Student: The target is a DUF4154 domain-containing protein from Burkholderiaceae: MMWMRRCIALSLCTAGSVAAWHAHAQTDLRKLESAYIFNFTQFTQWPADRMRNGELRVCASAHSSLRDALAALDGRAVGARVWRFTSLAEKRFADCDVLALDDGDNTNAEVRDALASDDALLVIAGVGASAPGEPVVLLIAQDDHLRFDINNTEALRRKLVLSSKLLRLARRLK

The starting nanobody is: DVQLVESGGGLVQPGGSLRLSCAASESLSSIDLMAWYRQGPGEQRELVAVILDPDIIVYADSVKGRFTISRDNAKNMVYLLMSNLRPEDTAVYYCNRQMSGPWGQGTQVTVSS

Tutor: Every structure and binding outcome here comes from prediction rather than measurement.

Student: Numbering sequentially along each chain, what does the binder mutation p.Val58Asp do in CDR2?

Tutor: Predicted binding is weaker. Val58 rests against the target's Lys31, and the variant cannot be placed reliably. Aspartate might seem a natural partner for lysine, but this spot probably needs a nonpolar surface.

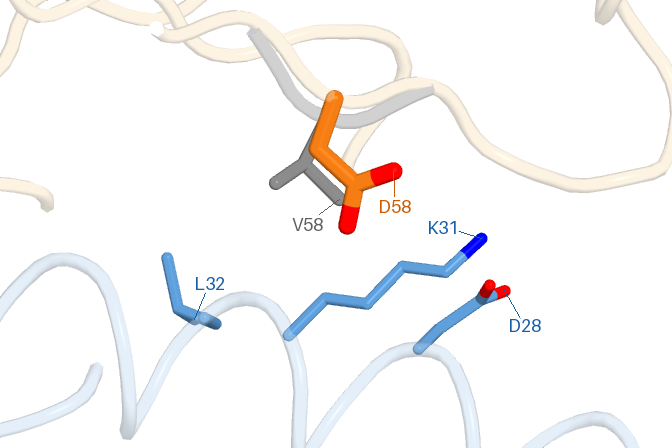
p.Val58Asp laid onto the earlier pose, with the old side chain gray, the new one orange, and target Asp28, Lys31 and Leu32 blue. Only one of the repeated predictions is pictured each time, with dashes for its possible hydrogen bonds; the text follows the consensus of the predictions, so the two can differ.

Student: What about p.Ile31Tyr in CDR1 with p.Leu52Lys and p.Asp55Val in CDR2?

Tutor: This variant is predicted to bind more weakly, and its placement is uncertain. Originally, Ile31 meets target Phe43 and Lys165, Leu52 meets target Ala35 and Asn39, and Asp55's backbone hydrogen-bonds to target Arg76. Burying lysine could be costly, but no mutation is isolated.

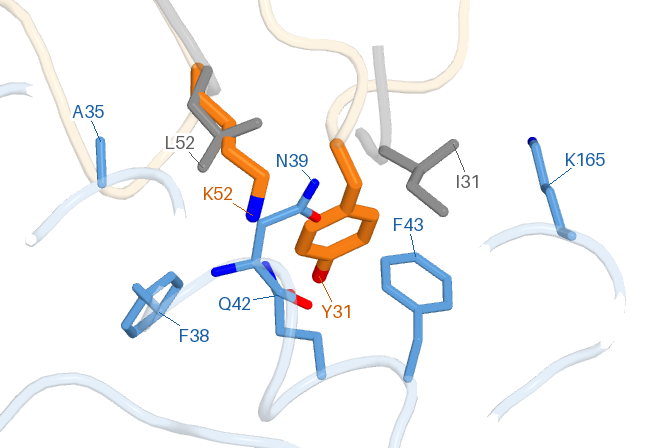
p.Ile31Tyr and p.Leu52Lys laid onto the earlier pose, near target Ala35, Asn39, Phe43 and Lys165.

Student: And p.Ile31Trp, p.Asp55Glu and p.Ile56Gln together?

Tutor: Predicted binding weakens, with no dependable pose. Ile56 in CDR2 lies against target Ala35 and Phe38, which may suit polar glutamine poorly, though either other change could be responsible.

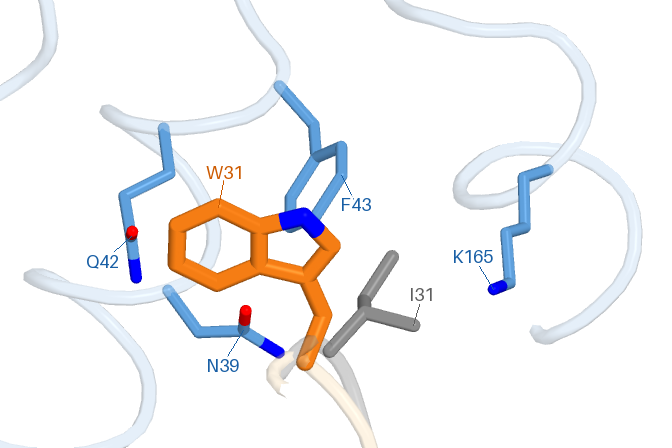
p.Ile31Trp laid onto the earlier pose, near target Phe43 and Lys165.

Student: How does the trial of p.Leu33Tyr, p.Leu52Tyr and p.Asp55Leu go?

Tutor: It gives weaker predicted binding. Leu33 in CDR1 sits against target Tyr36. Two added rings might crowd that target helix, but without a trustworthy structure this is only an inference.

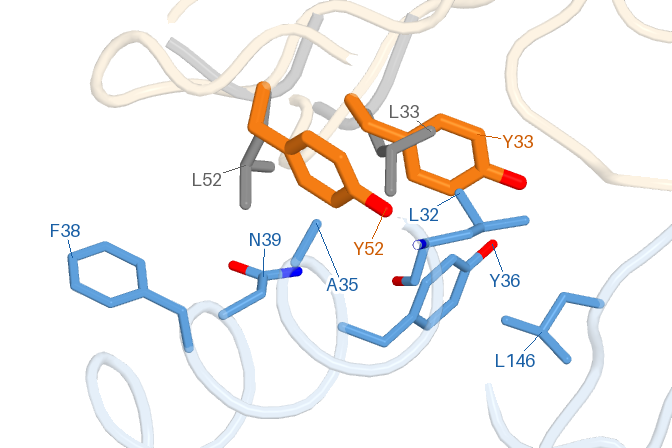
p.Leu52Tyr and p.Leu33Tyr laid onto the earlier pose, near target Ala35, Tyr36 and Asn39.

Student: What happens with p.Tyr59Phe in CDR2?

Tutor: Predicted binding is about the same, so tyrosine stays. Neither ring touches the target steadily. The pose shifts, losing hydrogen bonds from binder Asp61 to target His24 and from binder Met99's backbone to target His145, which suggests those bonds are dispensable.

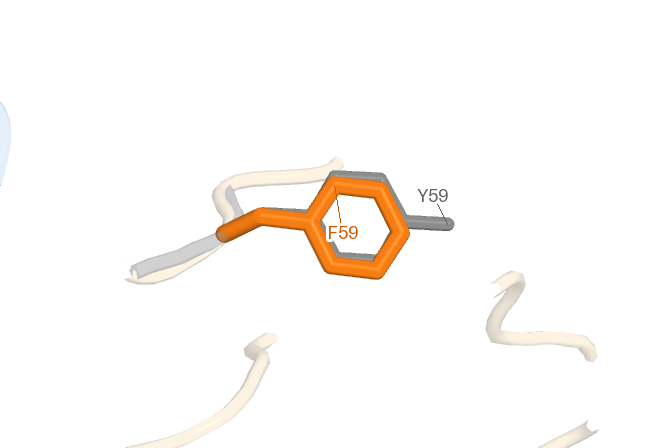
p.Tyr59Phe with the old binder laid onto the new pose, and no target residue close enough to draw.

Student: And p.Ser100Asn in CDR3?

Tutor: Predicted binding hardly changes. Serine's backbone hydrogen bond to target His145 gives way to glancing contact with His145 and Arg147. The starting nanobody remains the best design so far.

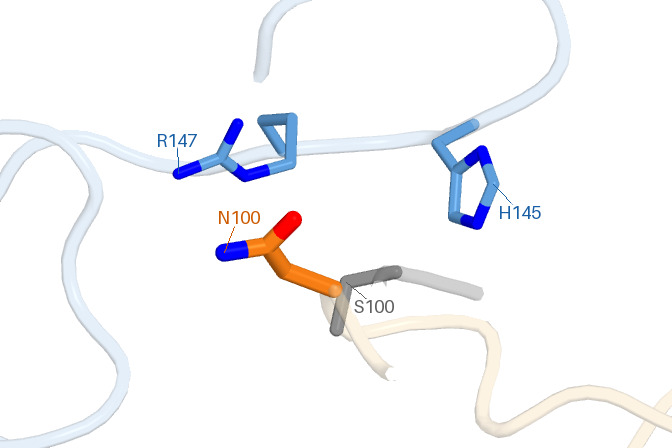
p.Ser100Asn beside target His145 and Arg147.

Student: What comes of combining p.Leu33Lys, p.Tyr59Ser and p.Ser100Ala?

Tutor: The combination is predicted to bind more weakly and has no reliable pose. Lysine puts a charge where leucine met target Tyr36, a plausible cost that cannot be separated from the other two changes.

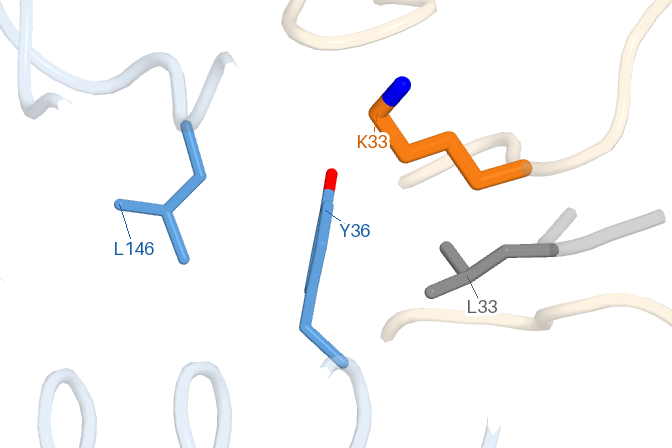
p.Leu33Lys beside target Tyr36 and Leu146.

Student: What does p.Asp55Trp do alone?

Tutor: It weakens predicted binding and leaves the pose uncertain. Asp55 bonds to target Arg76 through its backbone, so a bulky indole may interfere with how the loop sits there.

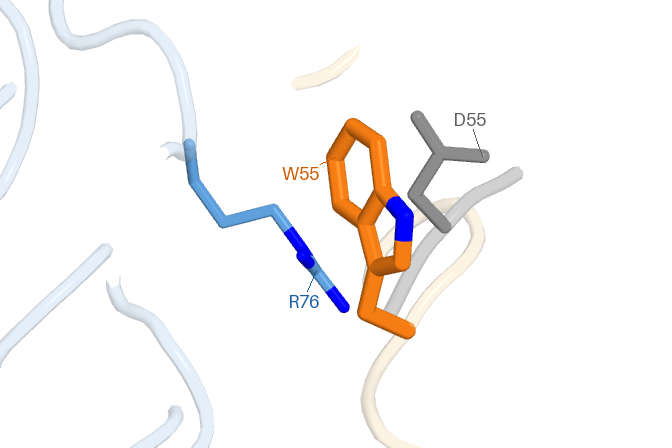
p.Asp55Trp beside target Arg76.

Student: How about p.Ser100Leu?

Tutor: Predicted binding is stronger, making this the best design so far. The contacts don't explain why. Leucine only grazes target His145, the backbone bonds to that histidine from binder positions 99 and 100 disappear, and binder Ile56 loses contact with target Ala35.

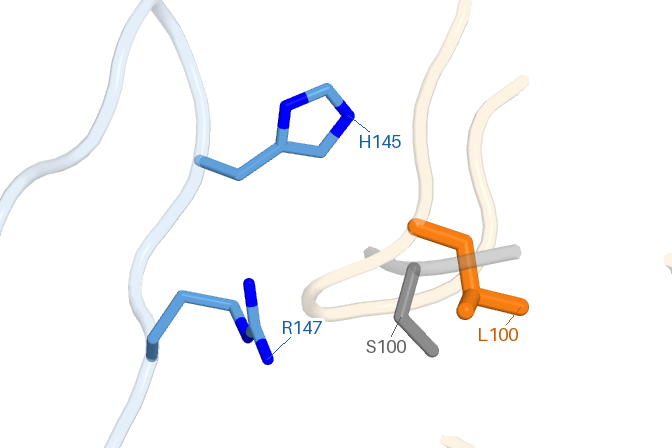
p.Ser100Leu beside target His145 and Arg147.

Student: What follows from adding p.Val58Phe?

Tutor: The design is predicted to bind more tightly, and the mutation is kept. Valine reached only target Lys31, whereas phenylalanine also reaches Ala35 and Leu73. Binder framework residue Tyr37 gains packing against target Asp144 too. The ring seems to cover a largely nonpolar patch, consistent with aspartate's poor showing here.

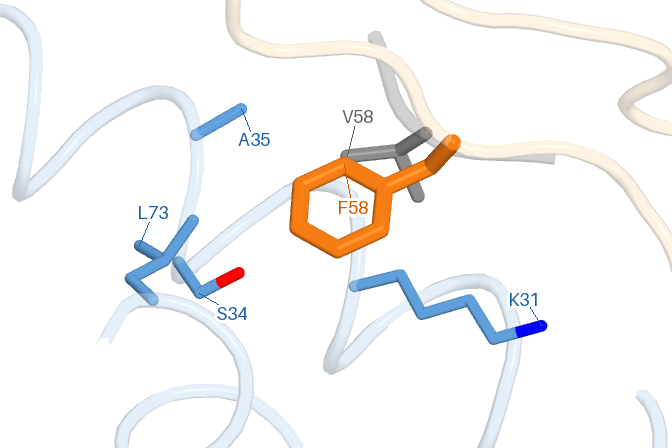
p.Val58Phe beside target Lys31, Ser34, Ala35 and Leu73.

Student: And p.Leu33Ile, p.Asp55Thr and p.Ile56Val together?

Tutor: Predicted binding strengthens, and all three carry forward. Ile33 keeps target Ala35 and Tyr36, which leucine touches by this stage, and adds Asn39. Thr55 retains the backbone bond to target Arg76. Val56 holds target Phe38 and Leu73 but releases Arg76, while binder Leu52 gains target Phe38. Compact branched side chains may fit more snugly, though none can take individual credit.

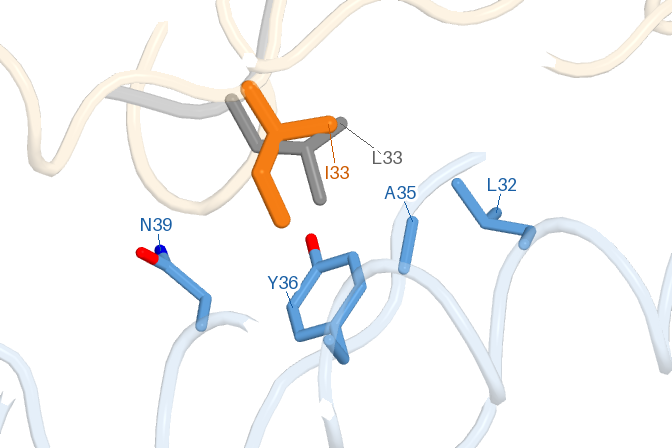
p.Leu33Ile beside target Ala35, Tyr36 and Asn39.

Student: What is the effect of p.Val56Met?

Tutor: Predicted binding is much weaker. Methionine keeps target Leu73 but trades Phe38 for Ala35 and Arg76, and the binder shifts. Its Leu47, Leu52 and Phe58 lose target Asp28, Asn39 and Ala35, respectively. Binder Thr55 and Asp61 gain hydrogen bonds to target Arg76 and His24, but Asp61 also nears the like-charged Asp28. The longer side chain apparently disrupts packing that new hydrogen bonds cannot replace.

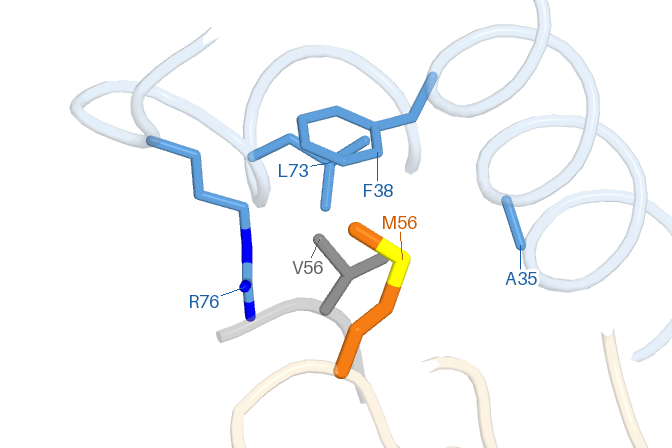
p.Val56Met beside target Ala35, Phe38, Leu73 and Arg76.

Student: And p.Ile33Trp?

Tutor: That variant is predicted to bind far more weakly, with no credible placement. Isoleucine fits against target Ala35, Tyr36 and Asn39, where tryptophan probably lacks room.

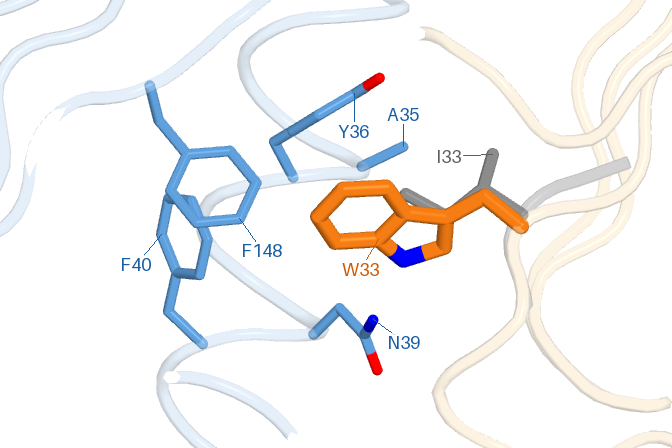
p.Ile33Trp beside target Ala35, Tyr36, Asn39 and Phe148.

Student: How does p.Leu52Ile fare?

Tutor: Predicted binding is essentially level, so leucine stays. Isoleucine keeps target Phe38 and swaps Asn39 for Ala35, while binder Val56 loses target Leu73. Either aliphatic shape seems acceptable.

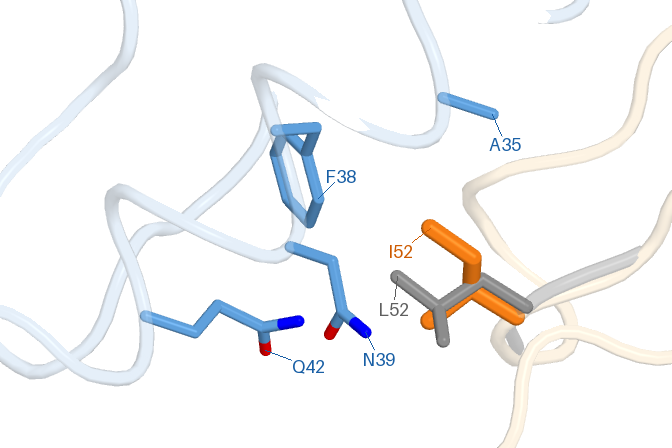
p.Leu52Ile beside target Ala35, Phe38 and Asn39.

Student: What about p.Ile33Asp?

Tutor: Predicted binding becomes far weaker, and the pose is unresolved. Aspartate is small, so crowding is unlikely. More probably, isoleucine's place against target Ala35, Tyr36 and Asn39 is too sheltered from water for a charge.

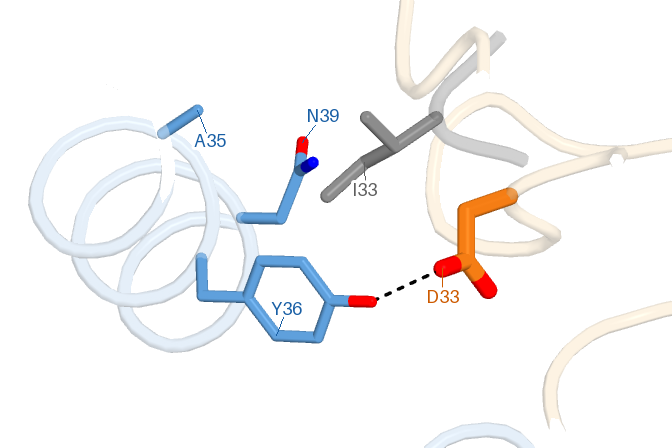
p.Ile33Asp beside target Ala35, Tyr36 and Asn39.

Student: What does p.Asp53Asn do in CDR2?

Tutor: It gives stronger predicted binding and joins the best design so far. Aspartate brushes target Phe38, and asparagine brushes both Phe38 and Gln42. Removing a charge beside an aromatic ring may help, but such faint contacts explain little.

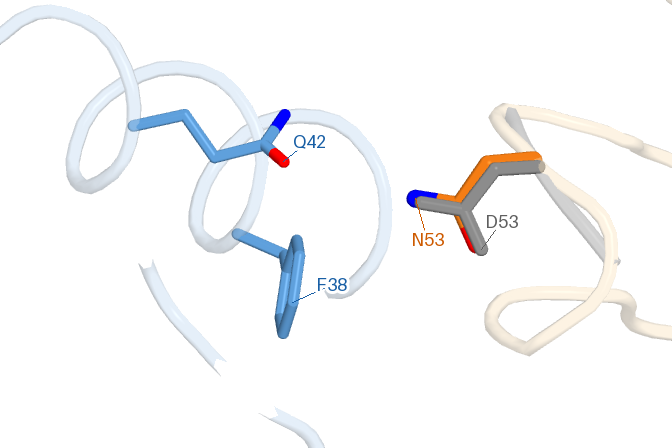
p.Asp53Asn beside target Phe38 and Gln42.

Student: And the trial of p.Ile33Phe, p.Leu52Phe and p.Tyr59Phe?

Tutor: It is predicted to bind much more weakly and cannot be positioned with confidence. Beforehand, Ile33 and Leu52 together cover target Ala35, Tyr36, Phe38 and Asn39, and Tyr59's backbone bonds to target Lys31. Since p.Tyr59Phe alone was neutral earlier, crowding at 33 or 52 is the likelier cause.

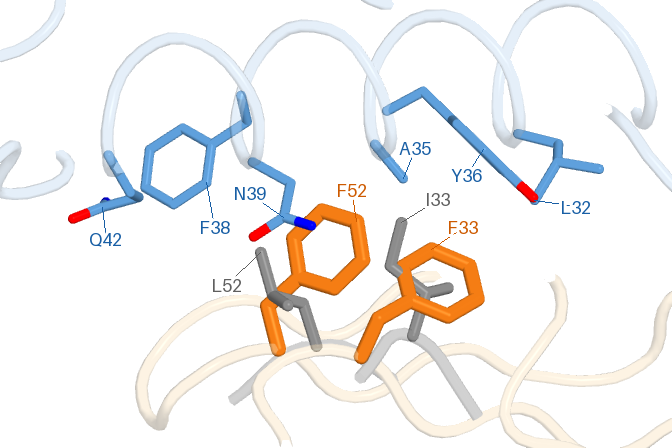
p.Leu52Phe and p.Ile33Phe beside target Ala35, Tyr36, Phe38 and Asn39.

Student: Which design is best overall?

Tutor: The one carrying p.Leu33Ile, p.Asp53Asn, p.Asp55Thr, p.Ile56Val, p.Val58Phe and p.Ser100Leu. It has a confidently modelled interface and is predicted to bind far more tightly than the start: DVQLVESGGGLVQPGGSLRLSCAASESLSSIDIMAWYRQGPGEQRELVAVILNPTVIFYADSVKGRFTISRDNAKNMVYLLMSNLRPEDTAVYYCNRQMLGPWGQGTQVTVSS

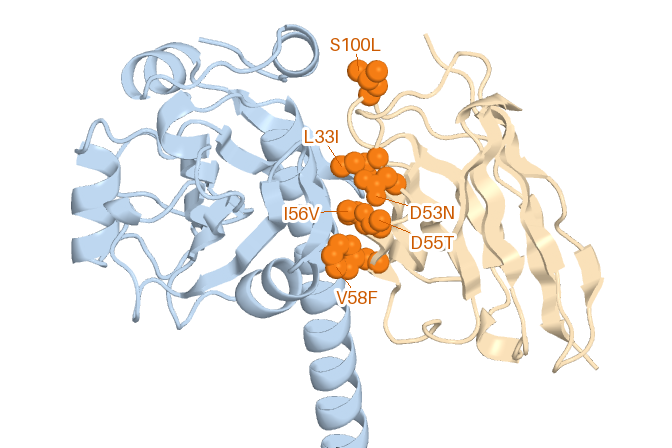
The final complex, with the target pale blue, the binder pale orange, and side chains that differ from the start as orange spheres.

Student: So what does this target want from a binder?

Tutor: The predictions favor closely fitted nonpolar side chains along the target helix that runs through Lys31 to Phe43. On the binder, that means isoleucine at 33, leucine or isoleucine at 52, compact valine at 56, and phenylalanine at 58, where a ring has room to reach target Leu73. Binder Ile31 covers target Phe43, Lys165, Leu166 and Leu169, while binder Met99 meets target Tyr36, Phe148 and Leu169.

Polar contacts surround this core. Binder Gln98 hydrogen-bonds to target Tyr36 and the Leu146 backbone, and binder Arg45 and Asp61 form salt bridges with target Asp144 and Lys31, though no trial varies those three positions. Binder position 55 bonds to target Arg76 through its backbone and accepts threonine. Asparagine at 53 and leucine at 100 are favored for less clear reasons.

The predictions argue against charge or large rings at binder position 33, tryptophan at 55, methionine at 56 and aspartate at 58.